Side-chain replacements in a minibinder against a Bacteroidales Rrf2 family regulator

The target is an Rrf2 family transcriptional regulator from Bacteroidales, possibly a single domain of it. The site includes a helix end and loop running from W20 to W25, the region around R58 and P62, the acidic D71 and E132, and a C-terminal stretch containing W145 and a run of glycines. All structures here are models, and the effects on binding are computed estimates that no experiment has tested.

Target sequence: MLTNPTRYGLIACRYLAWGWHYGVWLNAPEIAERYRINVRALSPALLRLVQAGILHSRVGGPKPGYMLSRDPAEIPMLEVVRALEGTFRMDCCRTVLPNVQCQCEADNCRVCGVFRDILDELRSRLSGVSLEDHAATEEFLPTYWGGGKILQTNKIEYLV

Starting binder, 84 residues: GEIERLEKEALEIAEETLMKLVELEAKAKNSPREIKREIFAYFRKVLYYADRVAEGGLSEKELREIIEILKQNKREVEEMLRAL

Structure prediction before any mutation:
Amino acid sequence: MLTNPTRYGLIACRYLAWGWHYGVWLNAPEIAERYRINVRALSPALLRLVQAGILHSRVGGPKPGYMLSRDPAEIPMLEVVRALEGTFRMDCCRTVLPNVQCQCEADNCRVCGVFRDILDELRSRLSGVSLEDHAATEEFLPTYWGGGKILQTNKIEYLV
Amino acid sequence: GEIERLEKEALEIAEETLMKLVELEAKAKNSPREIKREIFAYFRKVLYYADRVAEGGLSEKELREIIEILKQNKREVEEMLRAL
């Protein structure tokens, strides 16, 4: 089962894929409010995605926040999951401690075989789905410099 | 001054263009993916220049160039609206 940071990161990428299409930078509070998730749990996941090169961050300027580094159609979900879970957690049954060599190969362990098959299927499915396939689909909510918040508010009112 | 006037003009053109892009996107709801992605490209271009203007620090020459780019984008978006 995927960890909570990975779930937060995948949910955030839905809105970030929407943001990328419109050229909108999104900050952690905006993403957290949109999906009713804990911003304190979300922020570390976003930073790890920046470190992995999946997100750009902008600290200054008119609207600081995050944006996908490239077209979400070119980013498989697997890349996000690997950035947040780490490579060893995708490739093992998690029976042994991190950085400890498992003896599954020496013992012909059938437990490892079952988990390997499940993880291979998970990897296959996550590599076949892009961030574009799960992008948020709501209408444009412009948050640009000056009047962007006013326009966004008026758009939300019309949609409600 | 003149810089503040040009900044205001640029942002007004950008805002007008964004309003038309919202209308265009609504009309293109059932259009092919390529048309929708072209509309997204206009959103990205207009917001990029609007952000640069809003950040400040641009010269009169840079602002006049951006205004011409935004005016051209507006004309192109208006043409797309008429075609749909």
């Amino acid at each position: 089962m995927l960890t909570n940071p990975t779930r937060y990161g995948l949910i955030a990428c839905r809105y970030l894929a929407w943001g990328w299409h419109y050229g909108v930078w999104l900050n952690a509070p905006e993403i957290a409010e949109r999906y009713r998730i804990n911003v304190r749990a979300l922020s570390p996941a976003l930073l790890r995605l920046v470190q992995a090169g999946i997100l750009h961050s902008r600290v200054g300027g008119p609207k600081p926040g995050y944006m996908l580094s490239r077209d979400p159609a070119e980013i498989p979900m697997l890349e996000v999951v690997r950035a947040l879970e780490g490579t060893f957690r995708m490739d093992c049954c998690r029976t042994v401690l991190p950085n400890v060599q498992c003896q599954c190969e020496a013992d012909n362990c059938r437990v490892c075989g079952v988990f390997r098959d499940i993880l291979d299927e998970l990897r296959s499915r996550l590599s076949g789905v892009s961030l574009e396939d799960h992008a948020a689909t709501e209408e444009f909510l412009p948050t640009y410099w000056g009047g962007g918040k006013i326009l966004q508010t008026n758009k939300i009112e019309y949609l409600v | 001054g003149e810089i503040e006037r040009l900044e205001k003009e640029a942002l007004e053109i950008a805002e007008e263009t964004l309003m038309k892009l919202v209308e265009l996107e609504a009309k293109a709801k059932n259009s092919p993916r390529e048309i929708k992605r072209e509309i997204f490209a206009y959103f990205r271009k207009v917001l990029y220049y609007a952000d640069r203007v809003a950040e400040g620090g641009l010269s009169e020459k840079e602002l006049r160039e951006i205004i011409e780019i935004l005016k051209q984008n507006k004309r192109e978006v208006e043409e797309m609206l008429r075609a749909l």

The binder initially meets the target mostly through helix 2, with E25 reaching in from helix 1. Each mutant carries one replacement and is compared with the working design, the best-ranked sequence up to that point.

Mutant 1. L47N puts an amide in place of a helix 2 leucine that packs on target F140. Predicted affinity goes up sharply. N47 hydrogen-bonds to the backbone of target Y22, and the binder shifts, bringing its L18 onto target W145, R44 onto G23 and E55 onto G61. The likely advantage is that asparagine can satisfy a backbone polar group where leucine cannot, though the new pose may also contribute. L47N enters the working design.

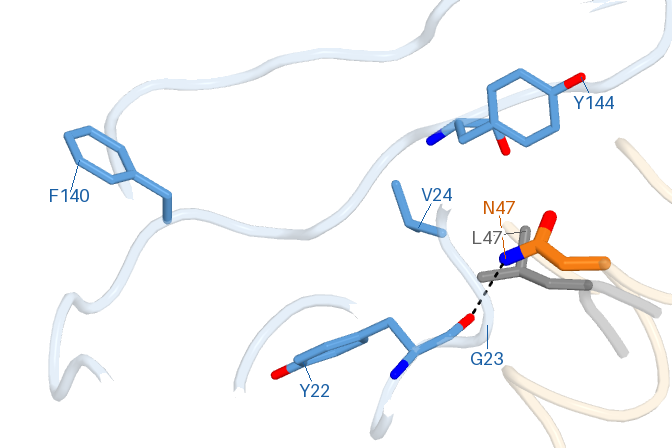
L47N near target Y22, G23 and F140, with the old side chain gray, the new one orange and target residues blue. In every panel, a dashed line is a polar contact in that particular model; the text follows the consensus of the predictions, so the two can differ.

Mutant 2. F43I replaces a helix 2 ring that rests on target Y22. Modeled recognition of the target is poorer. I43 still touches Y22, but the pose moves, and binder R44 loses its hydrogen bond to the target H21 backbone while R37 gains a salt bridge to target E132. A branched aliphatic group may support this arrangement less well than a flat ring. F43 stays.

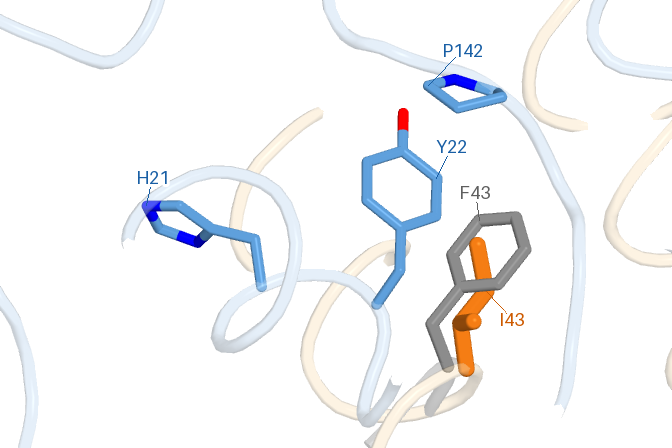
F43I beside target H21, Y22 and P142.

Mutant 3. E12K reverses the charge at a helix 1 position with no lasting target contact. The modeled complex seems just as tightly bound. K12 also finds no partner, which probably explains the indifference, although a shift in pose takes binder L11 off target W145 and R44 off Y22. E12 stays.

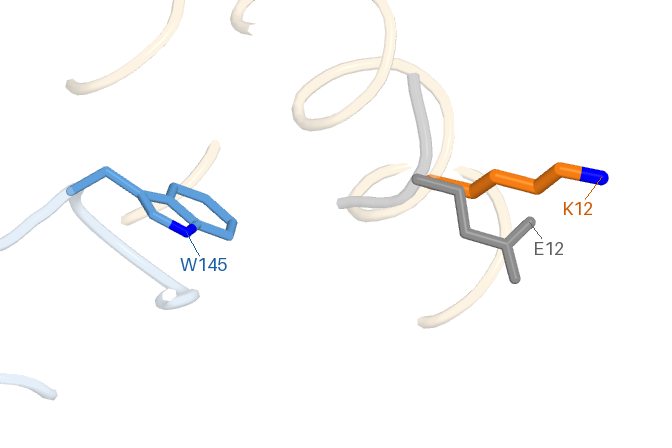
E12K with target W145.

Mutant 4. E55T shortens a helix 2 residue that lies against target G61. The binder is predicted to hold on about as tightly as the working design does. T55 makes no persistent contact, and binder R44 leaves target Y22 as the pose adjusts. The G61 contact appears to be worth little. E55 stays.

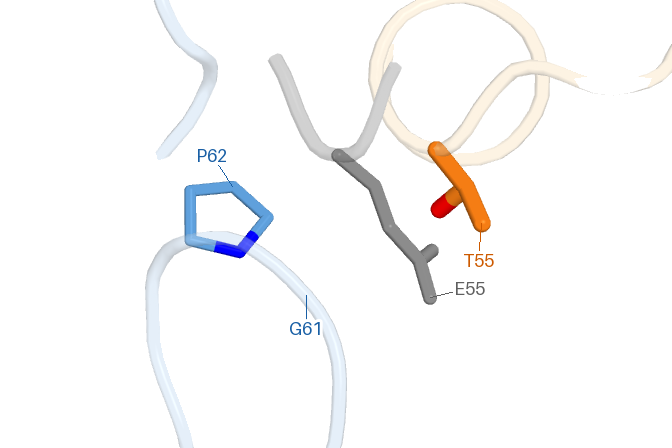
E55T near target G61 and P62.

Mutant 5. E23R changes another helix 1 glutamate that has no regular partner on the target. Introducing it preserves the computed affinity. R23 is equally unengaged. Binder L11, E15 and L18 leave target W145, while L18 finds Y144 and F43 finds P142, so the changes in packing may offset one another. E23 stays.

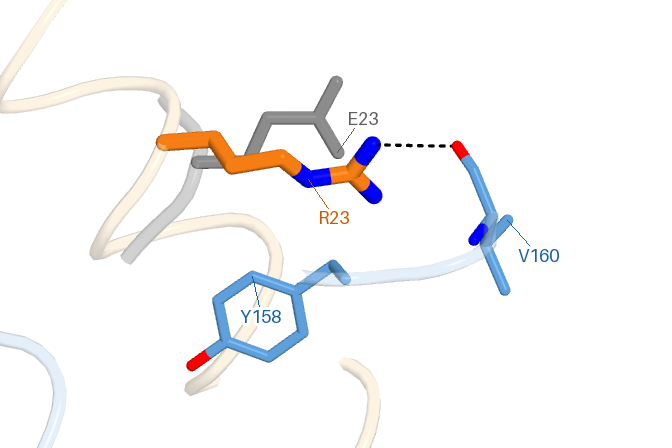
E23R with target Y158 and V160.

Mutant 6. A50Y adds a large ring to helix 2, where alanine only grazes target W145. The predicted verdict for binding is no change. Y50 lies on target G146 and G147, but the binder moves and its L11 loses W145. There seems to be room for bulk here, with no net reward. A50 stays.

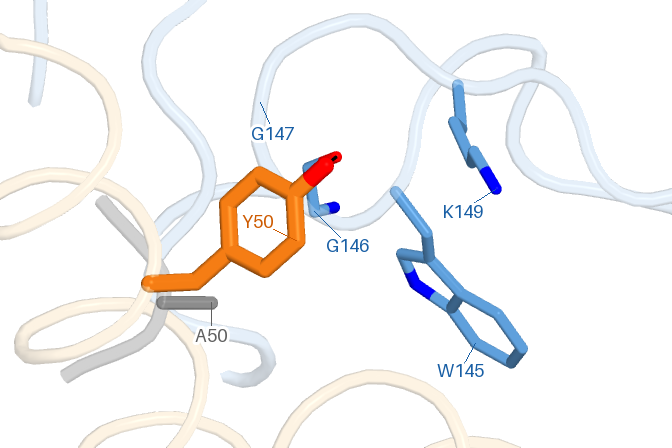
A50Y beside target W145, G146 and G147.

Mutant 7. N47D turns the amide bonded to the target Y22 backbone into a carboxylate of nearly the same shape. Predicted affinity falls steeply. Modeling yields no reliable pose, so new contacts cannot be assigned. Aspartate lacks the side-chain hydrogen-bond donor of asparagine, and its charge is plausibly costly to bury against the target backbone. N47 stays.

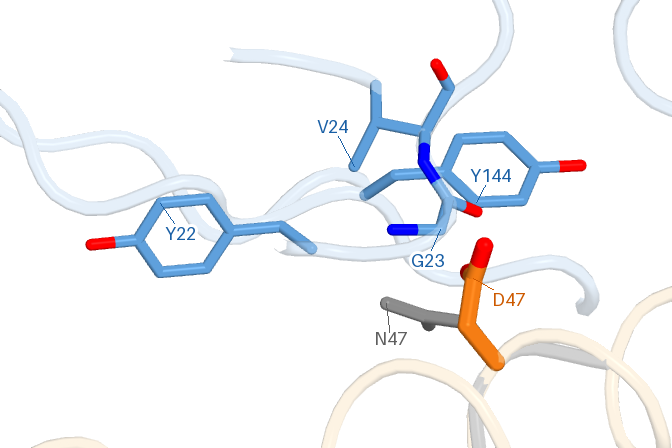
N47D laid onto the earlier design's pose, near target Y22, G23 and V24.

Mutant 8. F40E puts an acid in place of the helix 2 ring that covers target H21 and Y22. Computed recognition is much poorer. E40 still lies against both residues and even hydrogen-bonds to H21, while binder R44 loses target G23. The cost of stripping water from a carboxylate on this aromatic patch probably outweighs the new bond. F40 stays.

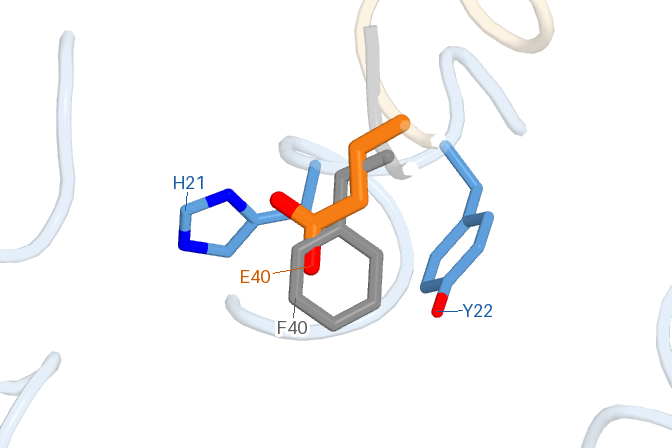
F40E against target H21 and Y22.

Mutant 9. D51G removes a helix 2 side chain that forms a salt bridge with target R58 and both hydrogen-bonds to and packs on Y144. The complex seems just as tightly bound in the prediction. G51 has no stable contact, and the shifted binder also loses the packing of L11 and E15 on target W145. The contacts do not explain why so much can go at no apparent cost. D51 stays.

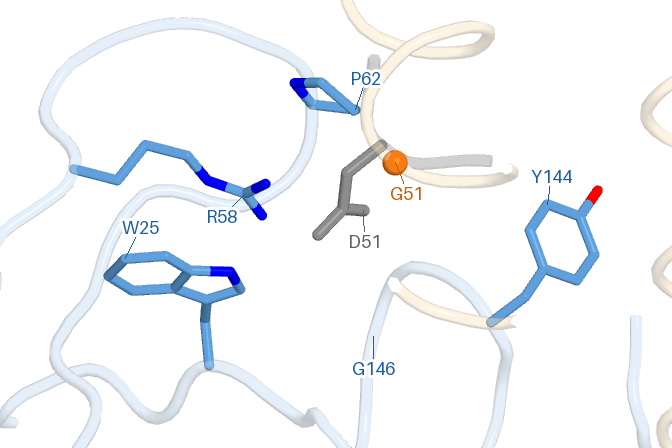
D51G near target R58, P62 and Y144.

Mutant 10. M19V shortens a helix 1 residue that makes no consistent target contact. The expected hold on the target is about as tight as the working design's. V19 only brushes target I156, and in the altered pose binder L11 and E15 leave W145 and R44 leaves Y22. Neither side chain seems to contribute much in this setting. M19 stays.

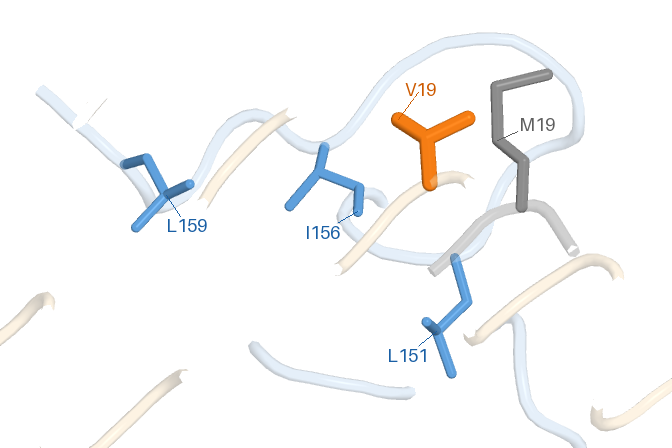
M19V with target L151, I156 and L159.

Mutant 11. L11I swaps a helix 1 leucine on target W145 for its isomer. The replacement maintains predicted affinity. I11 packs on the same ring, suggesting that either hydrophobic shape serves. Binder R37 gains a salt bridge to target E132, while E15 loses W145 and E55 loses G61. L11 stays.

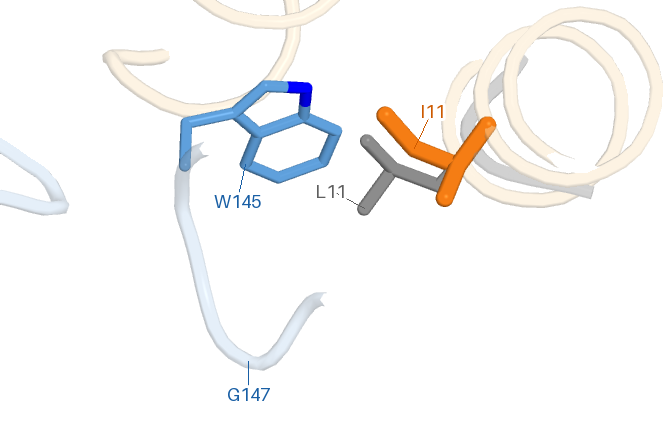
L11I beside target W145 and G147.

Mutant 12. F40G takes away the side chain lying on target H21 and Y22. The computed verdict is no change in binding. G40 hardly reaches H21, and the binder resettles: its E25 hydrogen-bonds to H21 and R37 pairs with target E132, while L11, E15 and L18 leave W145. These new polar contacts may compensate. The result also suggests that F40E suffers more from the added acid than from the missing ring. F40 stays.

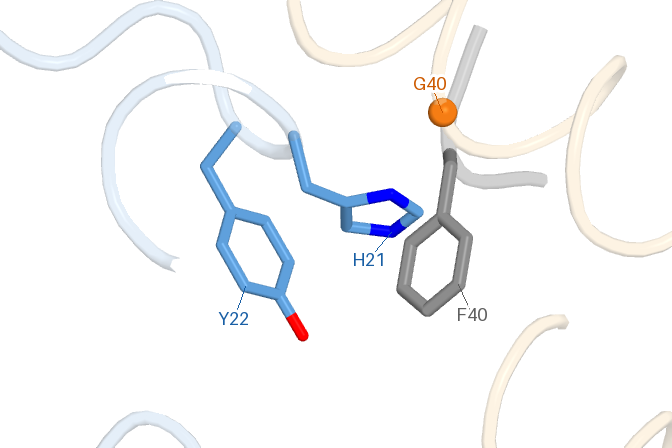
F40G near target H21 and Y22.

Mutant 13. E25M replaces the helix 1 glutamate that hydrogen-bonds to and packs on target Y22. Predicted affinity goes up. M25 has no steady contact of its own, but the pose changes. Binder V22 and F43 now pack on target W145 in place of L11 and E15, R37 pairs with E132, and R44 leaves Y22. The gain is probably indirect: removing a charged group beside Y22 may let the helices settle better around W145. E25M joins L47N in the working design.

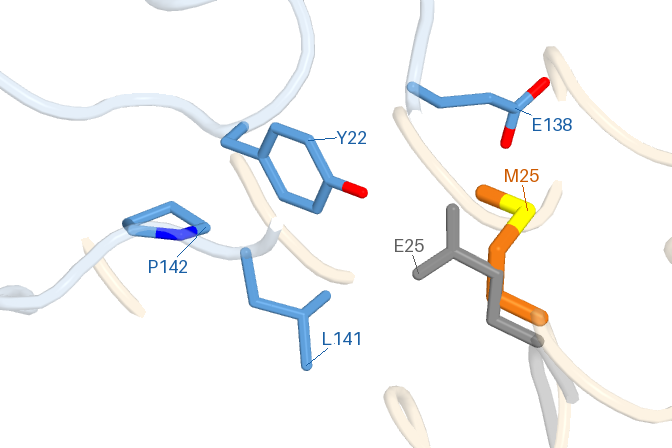
E25M with target Y22, L141 and P142.

Mutant 14. D51P puts proline into helix 2, where the aspartate now pairs with target R58, packs on G146 and hydrogen-bonds to the G147 backbone. Modeled recognition is far poorer. P51 touches target P62 and W145, but the pose shifts, binder V22 and F43 leave W145, and N47 loses a hydrogen bond to the G146 backbone. Since glycine was tolerated in the earlier design, distortion of the helix is a likelier cause than the lost salt bridge alone. D51 stays.

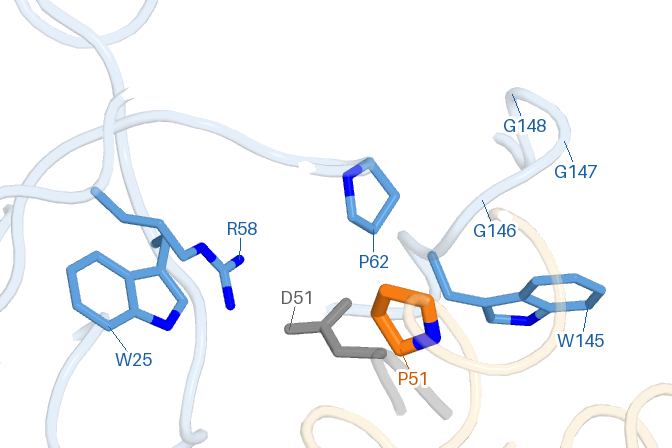
D51P near target R58, P62, W145 and G146.

Mutant 15. L18F enlarges a helix 1 residue that packs on target W145 and L151. The modeled complex seems more loosely bound. F18 keeps L151 but trades W145 for P142. Binder V22 and F43 also lose W145, and D51 loses its bond to the target G147 backbone. New packing of M25 on target L141 and E55 on P62 apparently fails to compensate, and the larger ring may disturb the fit around W145. L18 stays.

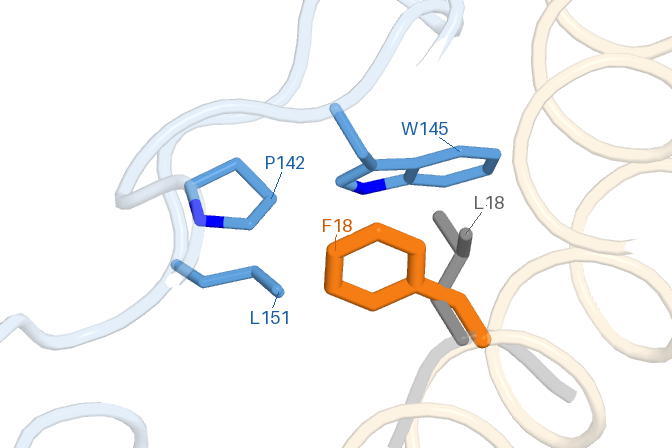
L18F beside target P142, W145 and L151.

Mutant 16. D51E lengthens the acid that engages target R58, G146 and G147 by one methylene. The binder is predicted to hold on far more loosely than the working design does. No trustworthy pose emerges. With the charge unchanged and glycine tolerated earlier, the likely problem is a longer side chain that cannot fit beside the target's glycines. D51 stays.

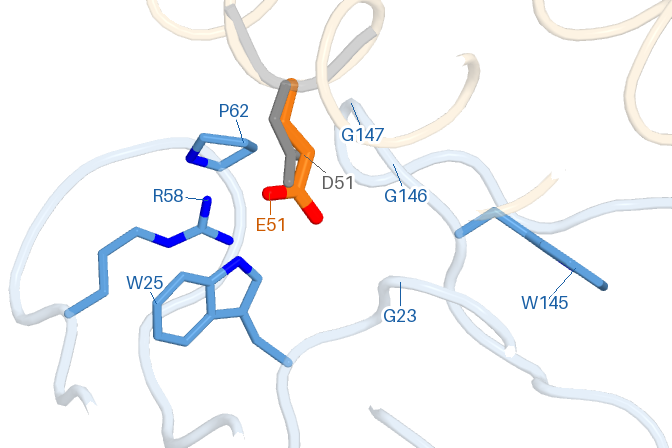
D51E laid onto the earlier design's pose, near target R58, G146 and G147.

Mutant 17. R33Y replaces a helix 2 arginine that forms a salt bridge with target E132. The replacement leaves computed affinity about the same. Y33 scarcely touches E132, and binder R37 loses its bridge to that residue too. These ion pairs probably add little, as is common where water competes for the charges. R33 stays.

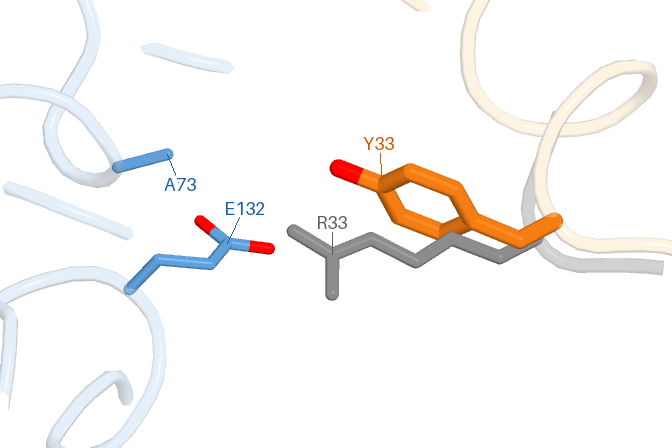
R33Y near target A73 and E132.

The best design overall is mutant 13, which carries L47N and E25M. It is predicted to bind far better than the start, and its interface is modeled with confidence.

Final sequence: GEIERLEKEALEIAEETLMKLVELMAKAKNSPREIKREIFAYFRKVNYYADRVAEGGLSEKELREIIEILKQNKREVEEMLRAL

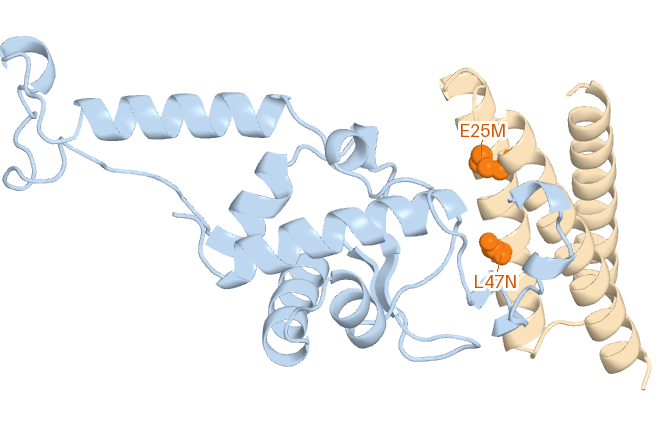
The final complex, with the target pale blue, the binder pale orange and the side chains changed by L47N and E25M as orange spheres.

For this target, the predictions favor a neutral amide at binder position 47, where asparagine bonds to the backbone of target Y22 and G146. They favor a ring at 43 against Y22 and W145, aliphatic side chains at 18 and 22 around W145, and methionine over glutamate at 25. Binder R44 also bonds to the target H21 backbone, though neither it nor V22 is tested by replacement. Position 51 suits a short residue, with aspartate reaching target R58 and G147, and position 40 accepts phenylalanine or glycine. The glycines at both positions, like the tolerated replacements at 11, 12, 19, 23, 50 and 55, are tested only before E25M. The salt bridges to target E132 appear dispensable. The predictions argue most strongly against an acid at 40 or 47 and against proline or glutamate at 51, and less strongly against isoleucine at 43 and phenylalanine at 18.